The target is a thiamine-binding protein domain-containing protein.

Target sequence (residues cited without a prefix): MPSFRATIQITGLRPGHAPEEVMDMAVAAVGASHVVEANQLDIVAGIPRITVRFMVVASEYDAENQFARNAAVSMAHGVNMVATTGALRTFRRSAGKWLTV

Starting antibody Fv (heavy chain H: and light chain L:, each numbered sequentially): VH: EVKLVESGPELKKPGETVKISCKASGFDITDHAINWVKQAPGKGLKWMGWIVDEKGKTTYADDFKGRFAFSLETSASTAYLQINNLKNEDTATYFCARDKNNFGAMQYWGQGTTLTVSS VL: DIVMTQAPATLSVTPGDRVSLSCRASQSVYSFLYWYQQKSHESPRLLLKYGSQRLSGIPSRFSGSGSGSDFTLTINSVEPEDVGMYYCQNGFSTPFTFGGGTKLEIK

Folding the sequences together gives this model.
Amino acid sequence: MPSFRATIQITGLRPGHAPEEVMDMAVAAVGASHVVEANQLDIVAGIPRITVRFMVVASEYDAENQFARNAAVSMAHGVNMVATTGALRTFRRSAGKWLTV
Amino acid sequence: EVKLVESGPELKKPGETVKISCKASGFDITDHAINWVKQAPGKGLKWMGWIVDEKGKTTYADDFKGRFAFSLETSASTAYLQINNLKNEDTATYFCARDKNNFGAMQYWGQGTTLTVSS
Amino acid sequence: DIVMTQAPATLSVTPGDRVSLSCRASQSVYSFLYWYQQKSHESPRLLLKYGSQRLSGIPSRFSGSGSGSDFTLTINSVEPEDVGMYYCQNGFSTPFTFGGGTKLEIK
């Protein structure tokens, strides 16, 4: 099963929410359709960023990439329930590298 | 300029009730959670919880579930901390504080309200 | 609840010393760790957010490192005005617990 990462910048929390909830929403959104392997929350250029690593069921290369992009969009929708967001990106694991898809 | 101004010192007896105010200026109080923090004399900081709206959307740390109540009067830009059935161990300075969308990083603090509970 | 443990409880130093204050969380807070300074009879002052990012107006002698569950506040050259209490705070999940604090004092 090919492995992917979805990353999203978090620009603020809606009042009454904590970073843990944002991570839970992100993981749940991707996990509804795909196997979540790992998650990370780090600060890049002063902006919090959530990363969810997940696997997509093997099929055709372009279809796999589209499933991953759709998972990233679902993640963004879930996260926006509790936070404001910035850049959303999707990467495919290929030959030891993360390639933008 | 963001400011939080708390009410003045309180001297109370056990069993009484106190209500501490925290008046906000320079921001819309409905856009941020207002945190309450306790500091007993000579002790560290203890997060009590936060409030986000007048309808009572609140979170209390376990030690502050019961006798402690947060409220918010948005028309007056004021948050309140009420402590019922006061005990000697409630003697402390109480701070209100607000983050700046930095995920619970409390950048703005009131000056603190000292409460003394003694018979 | 995430327990924040600070060490040492007290640091007695000479001006100009390099000092390190430890903060350990009972579980990962990722980068959501905040450092505060509290001088006698004052409100706490936020020094560092996200474990290492100084707020505007905070002297460059204050630096932070770590992530996950182990964090360090370093003061590269202590000045007399640095006397006070230092607290770390979990910002990842409620309750937003503080550590017990480290007292910095001059010998």
């Amino acid at each position: 099963m090919p492995s992917f990462r979805a990353t999203i910048q978090i620009t603020g929390l809606r009042p009454g929410h904590a970073p843990e909830e944002v991570m839970d929403m992100a993981v749940a959104a991707v996990g509804a359709s795909h196997v979540v392997e790992a998650n990370q929350l780090d600060i890049v250029a002063g902006i919090p960023r959530i990363t969810v690593r997940f696997m997509v069921v093997a099929s055709e290369y372009d279809a796999e990439n589209q499933f991953a992009r759709n998972a990233a969009v679902s993640m963004a929708h879930g996260v926006n329930m509790v936070a404001t967001t910035g850049a959303l990106r999707t990467f495919r694991r290929s030959a030891g590298k993360w390639l933008t898809v | 300029e963001v400011k939080l101004v708390e009410s003045g010192p309180e001297l109370k007896k056990p069993g009484e009730t106190v209500k501490i105010s925290c008046k906000a200026s320079g921001f819309d109080i409905t856009d941020h959670a207002i945190n309450w923090v306790k500091q007993a004399p000579g002790k560290g900081l203890k997060w009590m919880g936060w409030i986000v709206d007048e309808k009572g959307k609140t979170t209390y740390a376990d030690d502050f579930k019961g006798r402690f109540a947060f409220s918010l009067e948005t028309s007056a830009s004021t948050a309140y901390l009420q402590i019922n059935n006061l005990k000697n161990e409630d003697t402390a300075t109480y701070f209100c504080a607000r983050d700046k969308n930095n995920f619970g990083a409390m950048q703005y603090w009131g000056q603190g309200t000292t409460l003394t509970v003694s018979s | 609840d995430i327990v924040m443990t600070q060490a040492p409880a007290t640091l007695s130093v000479t001006p100009g010393d390099r000092v390190s204050l430890s903060c350990r969380a009972s579980q990962s807070v990722y980068s959501f760790l905040y450092w505060y300074q509290q001088k006698s009879h004052e409100s706490p002052r936020l020094l560092l957010k996200y474990g290492s990012q100084r707020l505007s107006g905070i002297p460059s002698r204050f630096s932070g490192s770590g992530s996950g569950s182990d964090f360090t506040l370093t003061i590269n050259s202590v000045e007399p005005e640095d006397v006070g209490m230092y607290y770390c705070q979990n910002g990842f999940s409620t309750p937003f617990t503080f550590g017990g604090g480290t007292k910095l004092e001059i010998k």

All structures and effects on binding described here come from computation rather than experiment.

## Variant 1: H:F103→V

The substitution H:F103→V in CDR-H3 is predicted to destabilize the complex greatly relative to the starting design, which is the initial reference. The phenylalanine lies against I10, G12, L13 and P48, whereas the valine variant cannot be placed reliably on the target. A short, branched side chain probably cannot span this largely nonpolar patch.

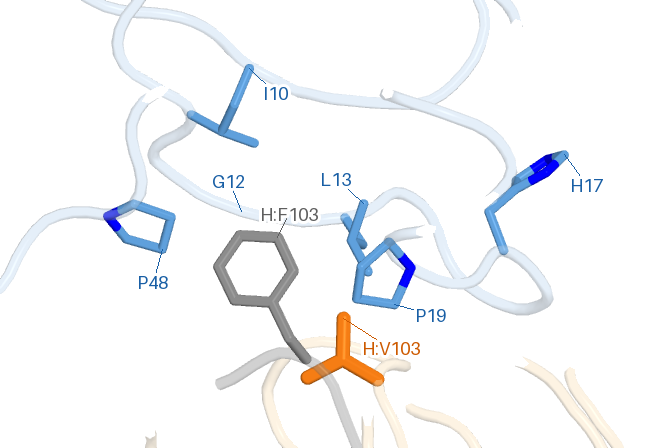
H:F103→V overlaid on the reference pose near I10, G12, L13 and P48, with the old side chain in gray, the new one in orange and target residues in blue. These views use one predicted model apiece and draw its polar contacts as dashes; a bond that most other predictions lack is treated as absent in the text.

## Variant 2: L:Y50→F

In CDR-L2, L:Y50→F is predicted to stabilize the complex, and the variant becomes the reference. Both rings contact I43 and P48, while elsewhere L:F92 loses contact with L41. The contacts do not explain the gain, although these nonpolar partners may prefer a ring without a hydroxyl, which is costly to remove from water.

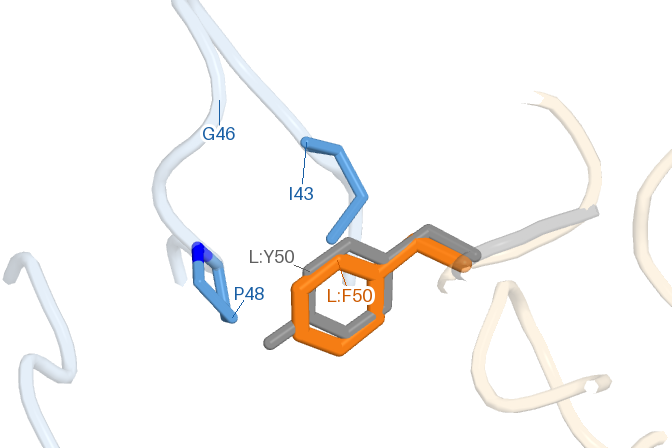
L:Y50→F beside I43, G46 and P48.

## Variant 3: H:N102→R/L:F92→H/L:S93→T

Combining H:N102→R/L:F92→H/L:S93→T gives a large predicted destabilization. In the reference, H:N102 in CDR-H3 touches L13 and P15 and hydrogen-bonds to the L13 backbone. In CDR-L3, L:F92 covers P19 and E20 and shares a backbone hydrogen bond with E20, which L:S93 also touches. The variant has no dependable binding geometry, and no single substitution can be blamed.

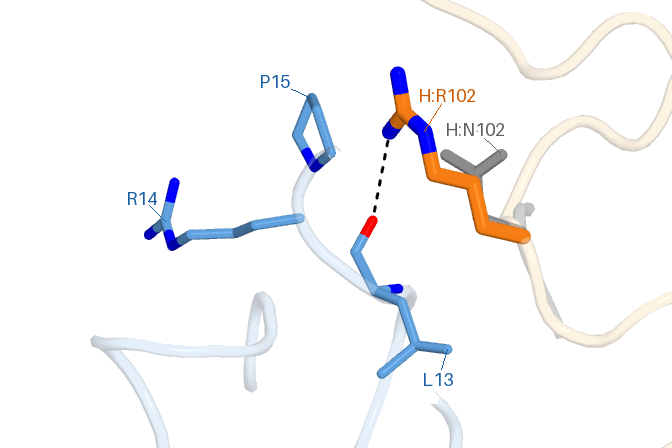
H:N102→R with L13, R14 and P15.

## Variant 4: H:N102→D

With H:N102→D, predicted stability is essentially unchanged, and the reference stands. Aspartate, which lacks the amide's hydrogen-bond donor, keeps none of the asparagine's contacts with L13 and P15. The backbone bond between H:N101 and L13 also disappears, while H:F103 gains P19. These bonds to L13 therefore seem dispensable here.

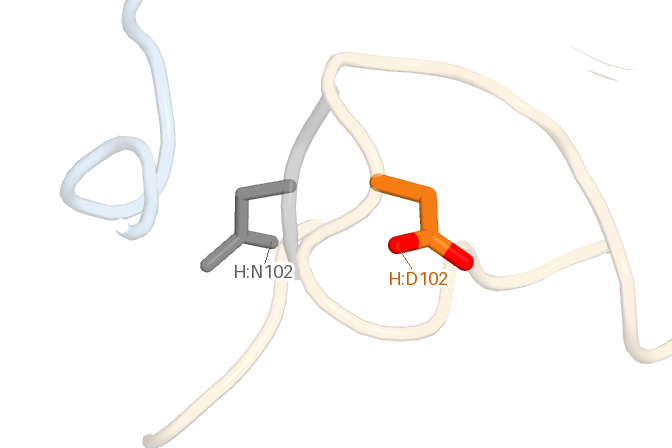
H:N102→D, with the reference binder overlaid on the new pose and no target residue near enough to draw.

## Variant 5: L:S93→T

L:S93→T alone is predicted to be neutral and is not retained. Threonine preserves the serine's contact with E20 and adds a hydrogen bond to it, perhaps merely replacing one with water. The loss in variant 3 thus more likely involves its other substitutions.

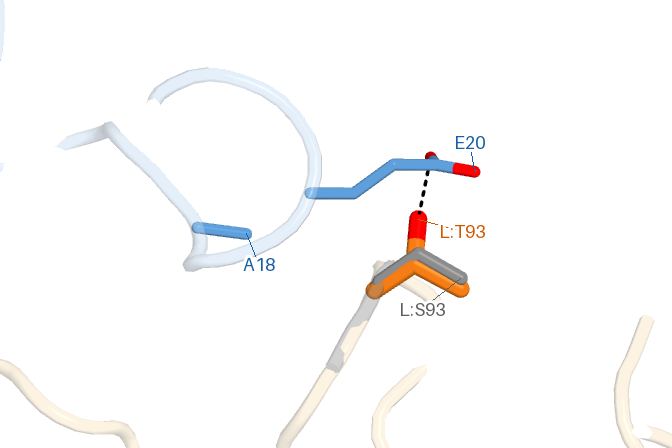
L:S93→T next to A18 and E20.

## Variant 6: L:F32→I

The CDR-L1 substitution L:F32→I is predicted to stabilize the complex and is carried forward. Phenylalanine reaches P19, L41 and P48, but isoleucine touches only L41. Elsewhere, L:Y30 gains Q40, H:F103 loses T11, and H:N101 loses its backbone bond to L13. The smaller hydrophobic residue may let its neighbors settle more comfortably, but the contacts alone do not account for the improvement.

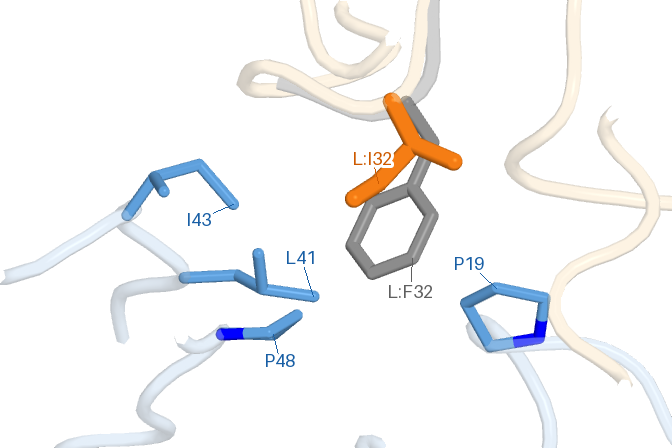
L:F32→I among P19, L41, I43 and P48.

## Variant 7: L:Y30→F

Predicted stability hardly moves with L:Y30→F, so the reference keeps tyrosine. Either ring at this CDR-L1 position rests on M23, Q40 and L41, suggesting that the hydroxyl neither contributes nor costs much.

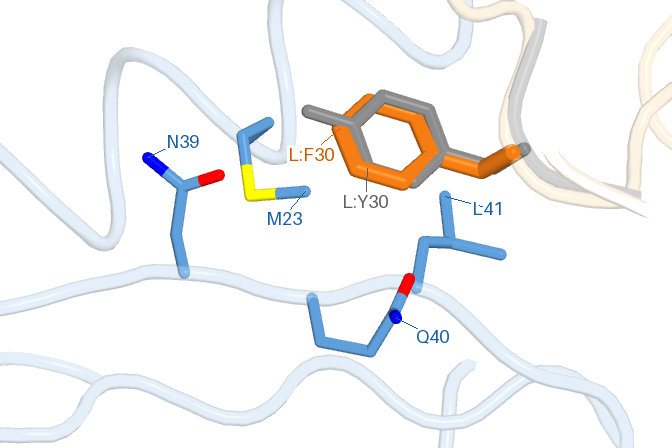
L:Y30→F against M23, Q40 and L41.

## Variant 8: L:F92→D

L:F92→D is predicted to destabilize the complex severely. In the current reference, the ring covers P19, E20 and L41, and the backbone hydrogen-bonds to E20. With aspartate, no convincing bound arrangement emerges. Likely causes are the loss of nonpolar surface and the placement of a negative charge near that of E20.

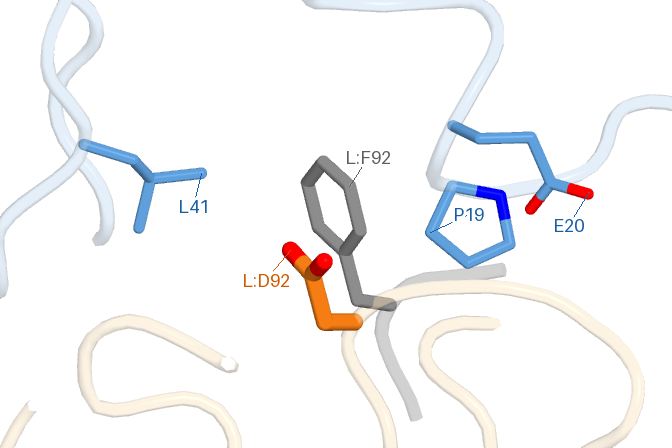
L:F92→D with P19, E20 and L41.

## Variant 9: H:N102→K/L:F50→R/L:G91→L

For H:N102→K/L:F50→R/L:G91→L, the prediction is a large destabilization. Beforehand, H:N102 contacts L13, L:F50 sits on I43 and P48, and L:G91 in CDR-L3 grazes P19. Afterward, the binder's position is uncertain. Charge against nonpolar residues and crowding at the glycine site are both plausible causes, but they cannot be separated.

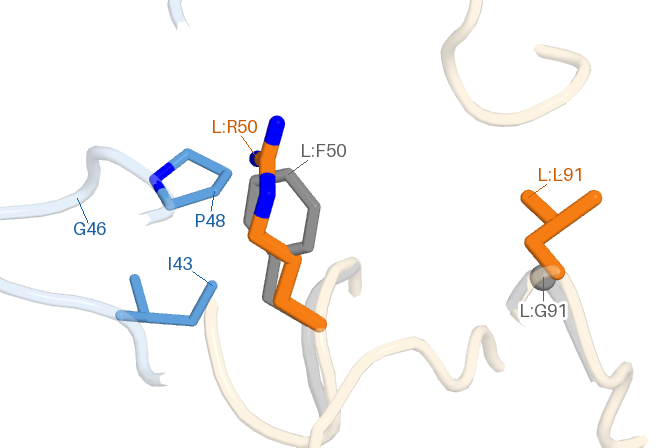
L:F50→R/L:G91→L overlaid on the reference pose, with I43, G46 and P48.

## Variant 10: L:F50→W

Enlarging the ring through L:F50→W is predicted to destabilize the complex. Tryptophan meets the same partners as phenylalanine, I43 and P48, so its bulk brings no new contact. Since tyrosine also fares worse than phenylalanine, this site appears to favor a compact, wholly nonpolar ring.

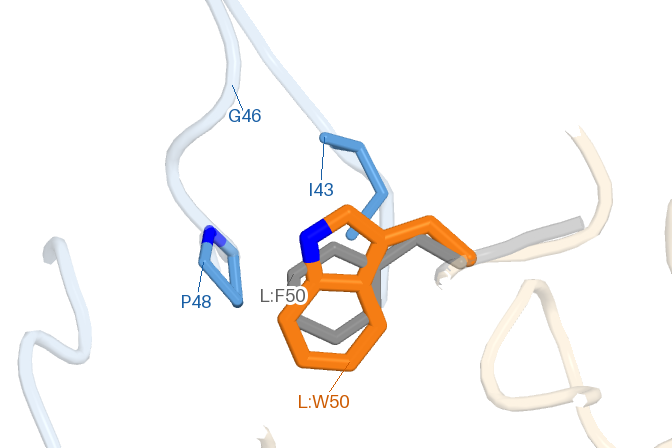
L:F50→W beside I43, G46 and P48.

## Variant 11: H:N102→L/L:G91→A/L:S93→N

Together, H:N102→L/L:G91→A/L:S93→N are predicted to destabilize the complex strongly. Leucine loses the asparagine's contact with L13 and finds no lasting replacement. Alanine, like glycine, only brushes P19, L:N93 keeps the contact with E20, and H:V52 in CDR-H2 gains G16. These modest changes neither explain the size of the loss nor identify its source.

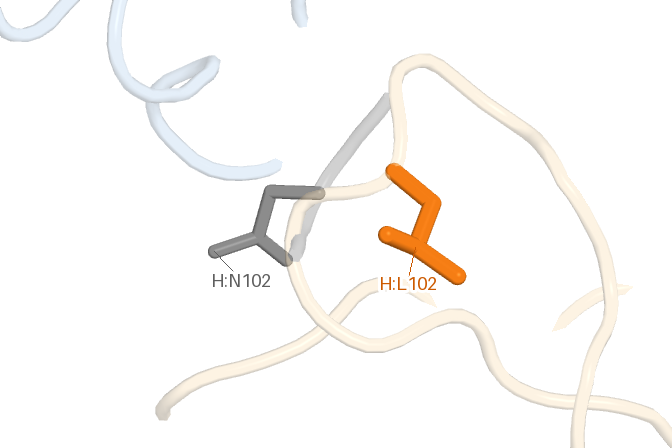
H:N102→L, with the reference binder superimposed on the new pose and no target residue within drawing range.

## Variant 12: H:F103→L

H:F103→L causes a large predicted destabilization. Leucine still touches G12 and L13 but no longer reaches I10 or P48. Taken with the valine result, this suggests that hydrophobicity is insufficient and that the patch needs the length and flat face of the ring.

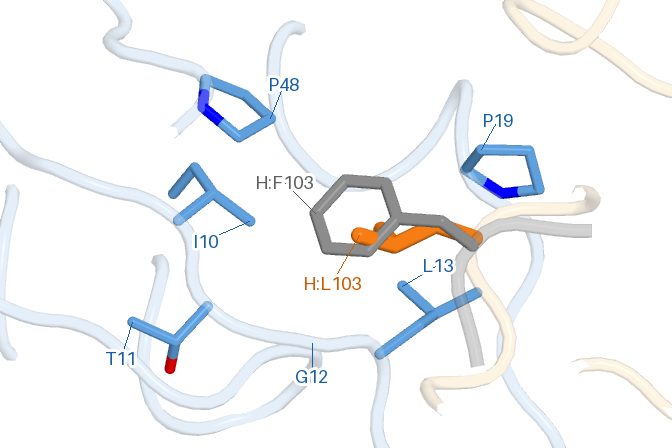
H:F103→L among I10, G12, L13 and P48.

## Variant 13: H:W50→Y

In CDR-H2, H:W50→Y is predicted to destabilize the complex. Tryptophan lies across the loop residues G16 and H17, whereas tyrosine contacts only G16 and hydrogen-bonds to its backbone. Elsewhere, H:N101 regains its bond to L13, H:N102 reaches P15 and H:F103 reaches T11. The indole's broader coverage apparently outweighs all these additions.

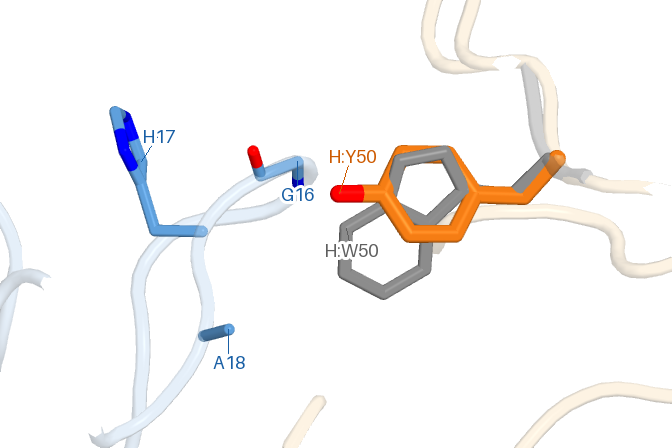
H:W50→Y alongside G16, H17 and A18.

## Variant 14: L:S31→F

L:S31→F in CDR-L1 leaves predicted stability about the same and is not adopted. Serine touches only I43, while phenylalanine also meets L41, D42 and P48. In addition, L:I32 gains P19 and L:F92 gains M23. The contacts do not reveal why this wider footprint brings no benefit.

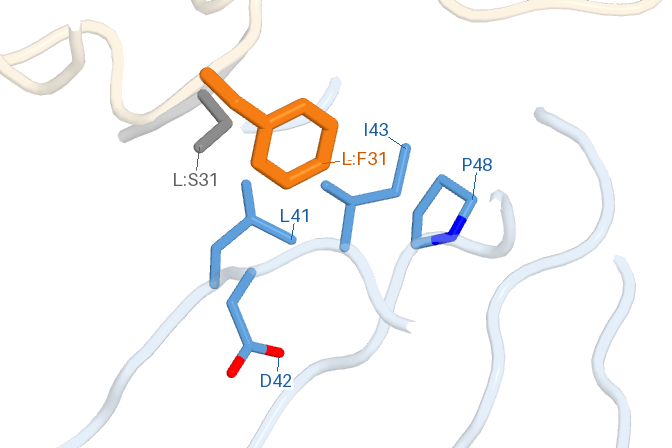
L:S31→F with L41, D42, I43 and P48.

## Variant 15: L:I32→A

Truncation by L:I32→A is predicted to destabilize the complex sharply. Isoleucine leans on L41, and with alanine the binder has no well-defined placement. Given that isoleucine also outperforms phenylalanine, the site probably suits an intermediate hydrophobic volume that a methyl group cannot supply.

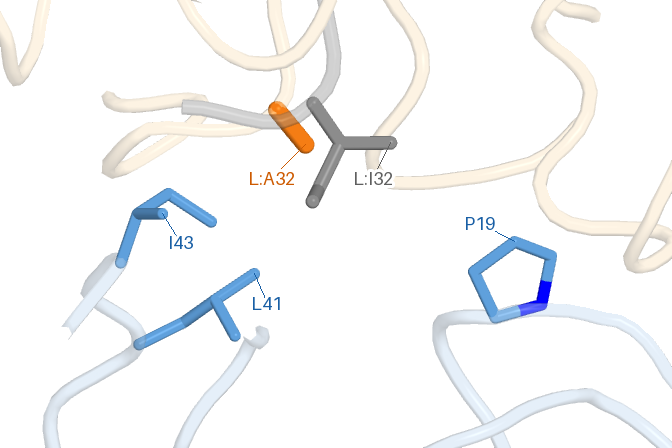
L:I32→A near P19, L41 and I43.

## Variant 16: L:Y30→W/L:F92→W/L:F96→W

The set L:Y30→W/L:F92→W/L:F96→W is predicted to stabilize the complex, and all three substitutions enter the reference. L:W30 keeps Q40 and L41 but gives up M23. L:W92 picks up M23 while retaining P19, E20, L41 and the backbone bond to E20. In the same loop, L:W96 contacts A18 as phenylalanine does. H:N101 also recovers its bond to L13, and H:F103 its contact with T11. Larger rings may cover this surface more fully, although no individual substitution can be credited.

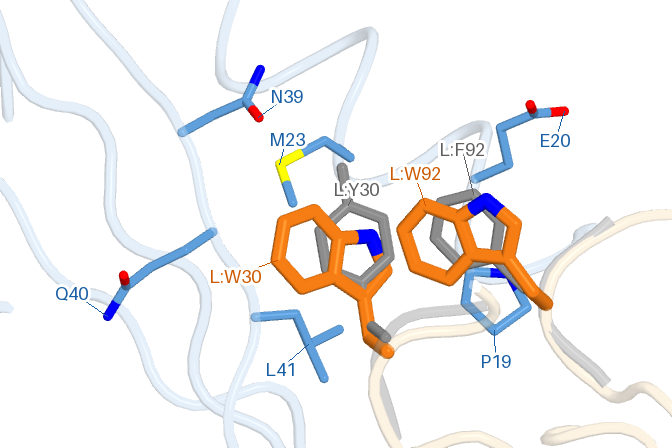
L:Y30→W/L:F92→W around P19, E20, M23, Q40 and L41.

## Variant 17: L:G91→F

Introducing L:G91→F is predicted to destabilize the complex. The ring presses on P19, which glycine only skims, and H:F103 also gains P19. However, H:W50 loses H17, and H:N102 loses both its packing and its hydrogen bond with L13. The added bulk may be shifting the heavy chain's seat on the target loop.

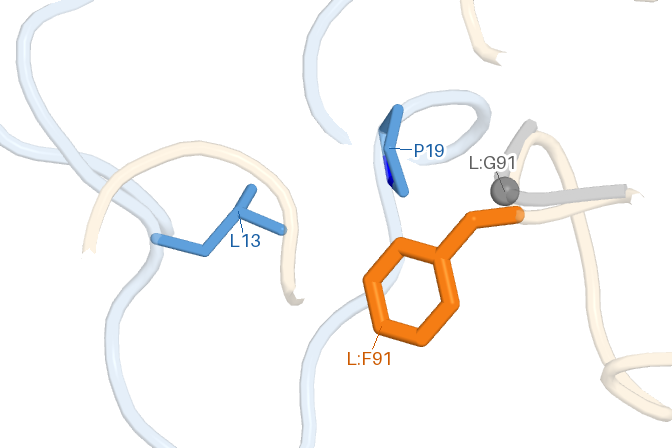
L:G91→F with L13 and P19.

## Variant 18: H:A33→P

H:A33→P in CDR-H1 has no appreciable predicted effect and is not kept. Alanine lies at the fringe of P15 and G16, whereas proline makes firm contact with P15. Meanwhile H:W50 loses H17, so the two changes may offset each other.

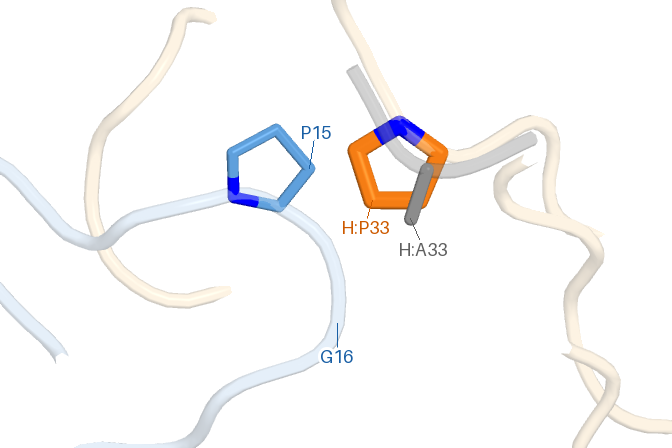
H:A33→P beside P15 and G16.

## The final design and what the predictions favor

The best design is variant 16, which carries L:Y30→W/L:F32→I/L:Y50→F/L:F92→W/L:F96→W and an unchanged heavy chain. Its interface is modelled with confidence, and its complex is predicted to be far more stable than the starting one.

Final sequence: VH: EVKLVESGPELKKPGETVKISCKASGFDITDHAINWVKQAPGKGLKWMGWIVDEKGKTTYADDFKGRFAFSLETSASTAYLQINNLKNEDTATYFCARDKNNFGAMQYWGQGTTLTVSS VL: DIVMTQAPATLSVTPGDRVSLSCRASQSVWSILYWYQQKSHESPRLLLKFGSQRLSGIPSRFSGSGSGSDFTLTINSVEPEDVGMYYCQNGWSTPWTFGGGTKLEIK

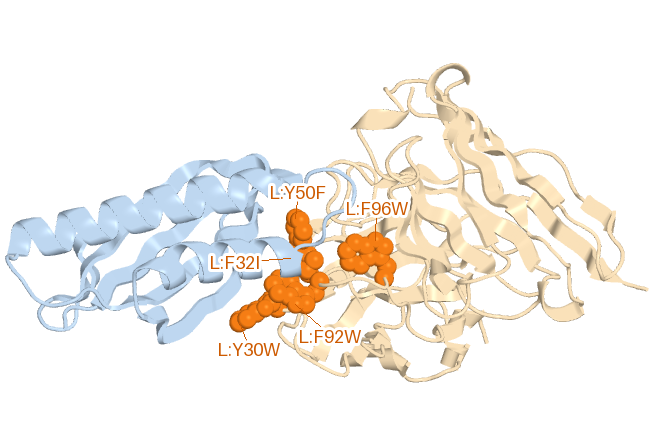
The whole final complex, with the target in pale blue, the binder in pale orange and side chains that differ from the start as orange spheres.

The predictions favor a mainly aromatic binding surface with each side chain sized to its site. On the heavy chain, this means phenylalanine at H:103, spanning I10 to L13 and P48, and tryptophan at H:50 over G16 and H17. On the light chain, it means phenylalanine at L:50 against I43 and P48 and a medium-sized hydrophobic residue at L:32 against L41. Tryptophans at L:30, L:92 and L:96 are favored as a group, covering A18 to E20, M23, Q40 and L41.

The predictions argue against shrinking H:F103, H:W50 or L:I32, enlarging L:F50, adding bulk at L:G91, or placing an acidic residue at L:92 near E20. Extra hydrogen bonds or contacts, as at L:93 and L:31, do not by themselves improve predicted binding.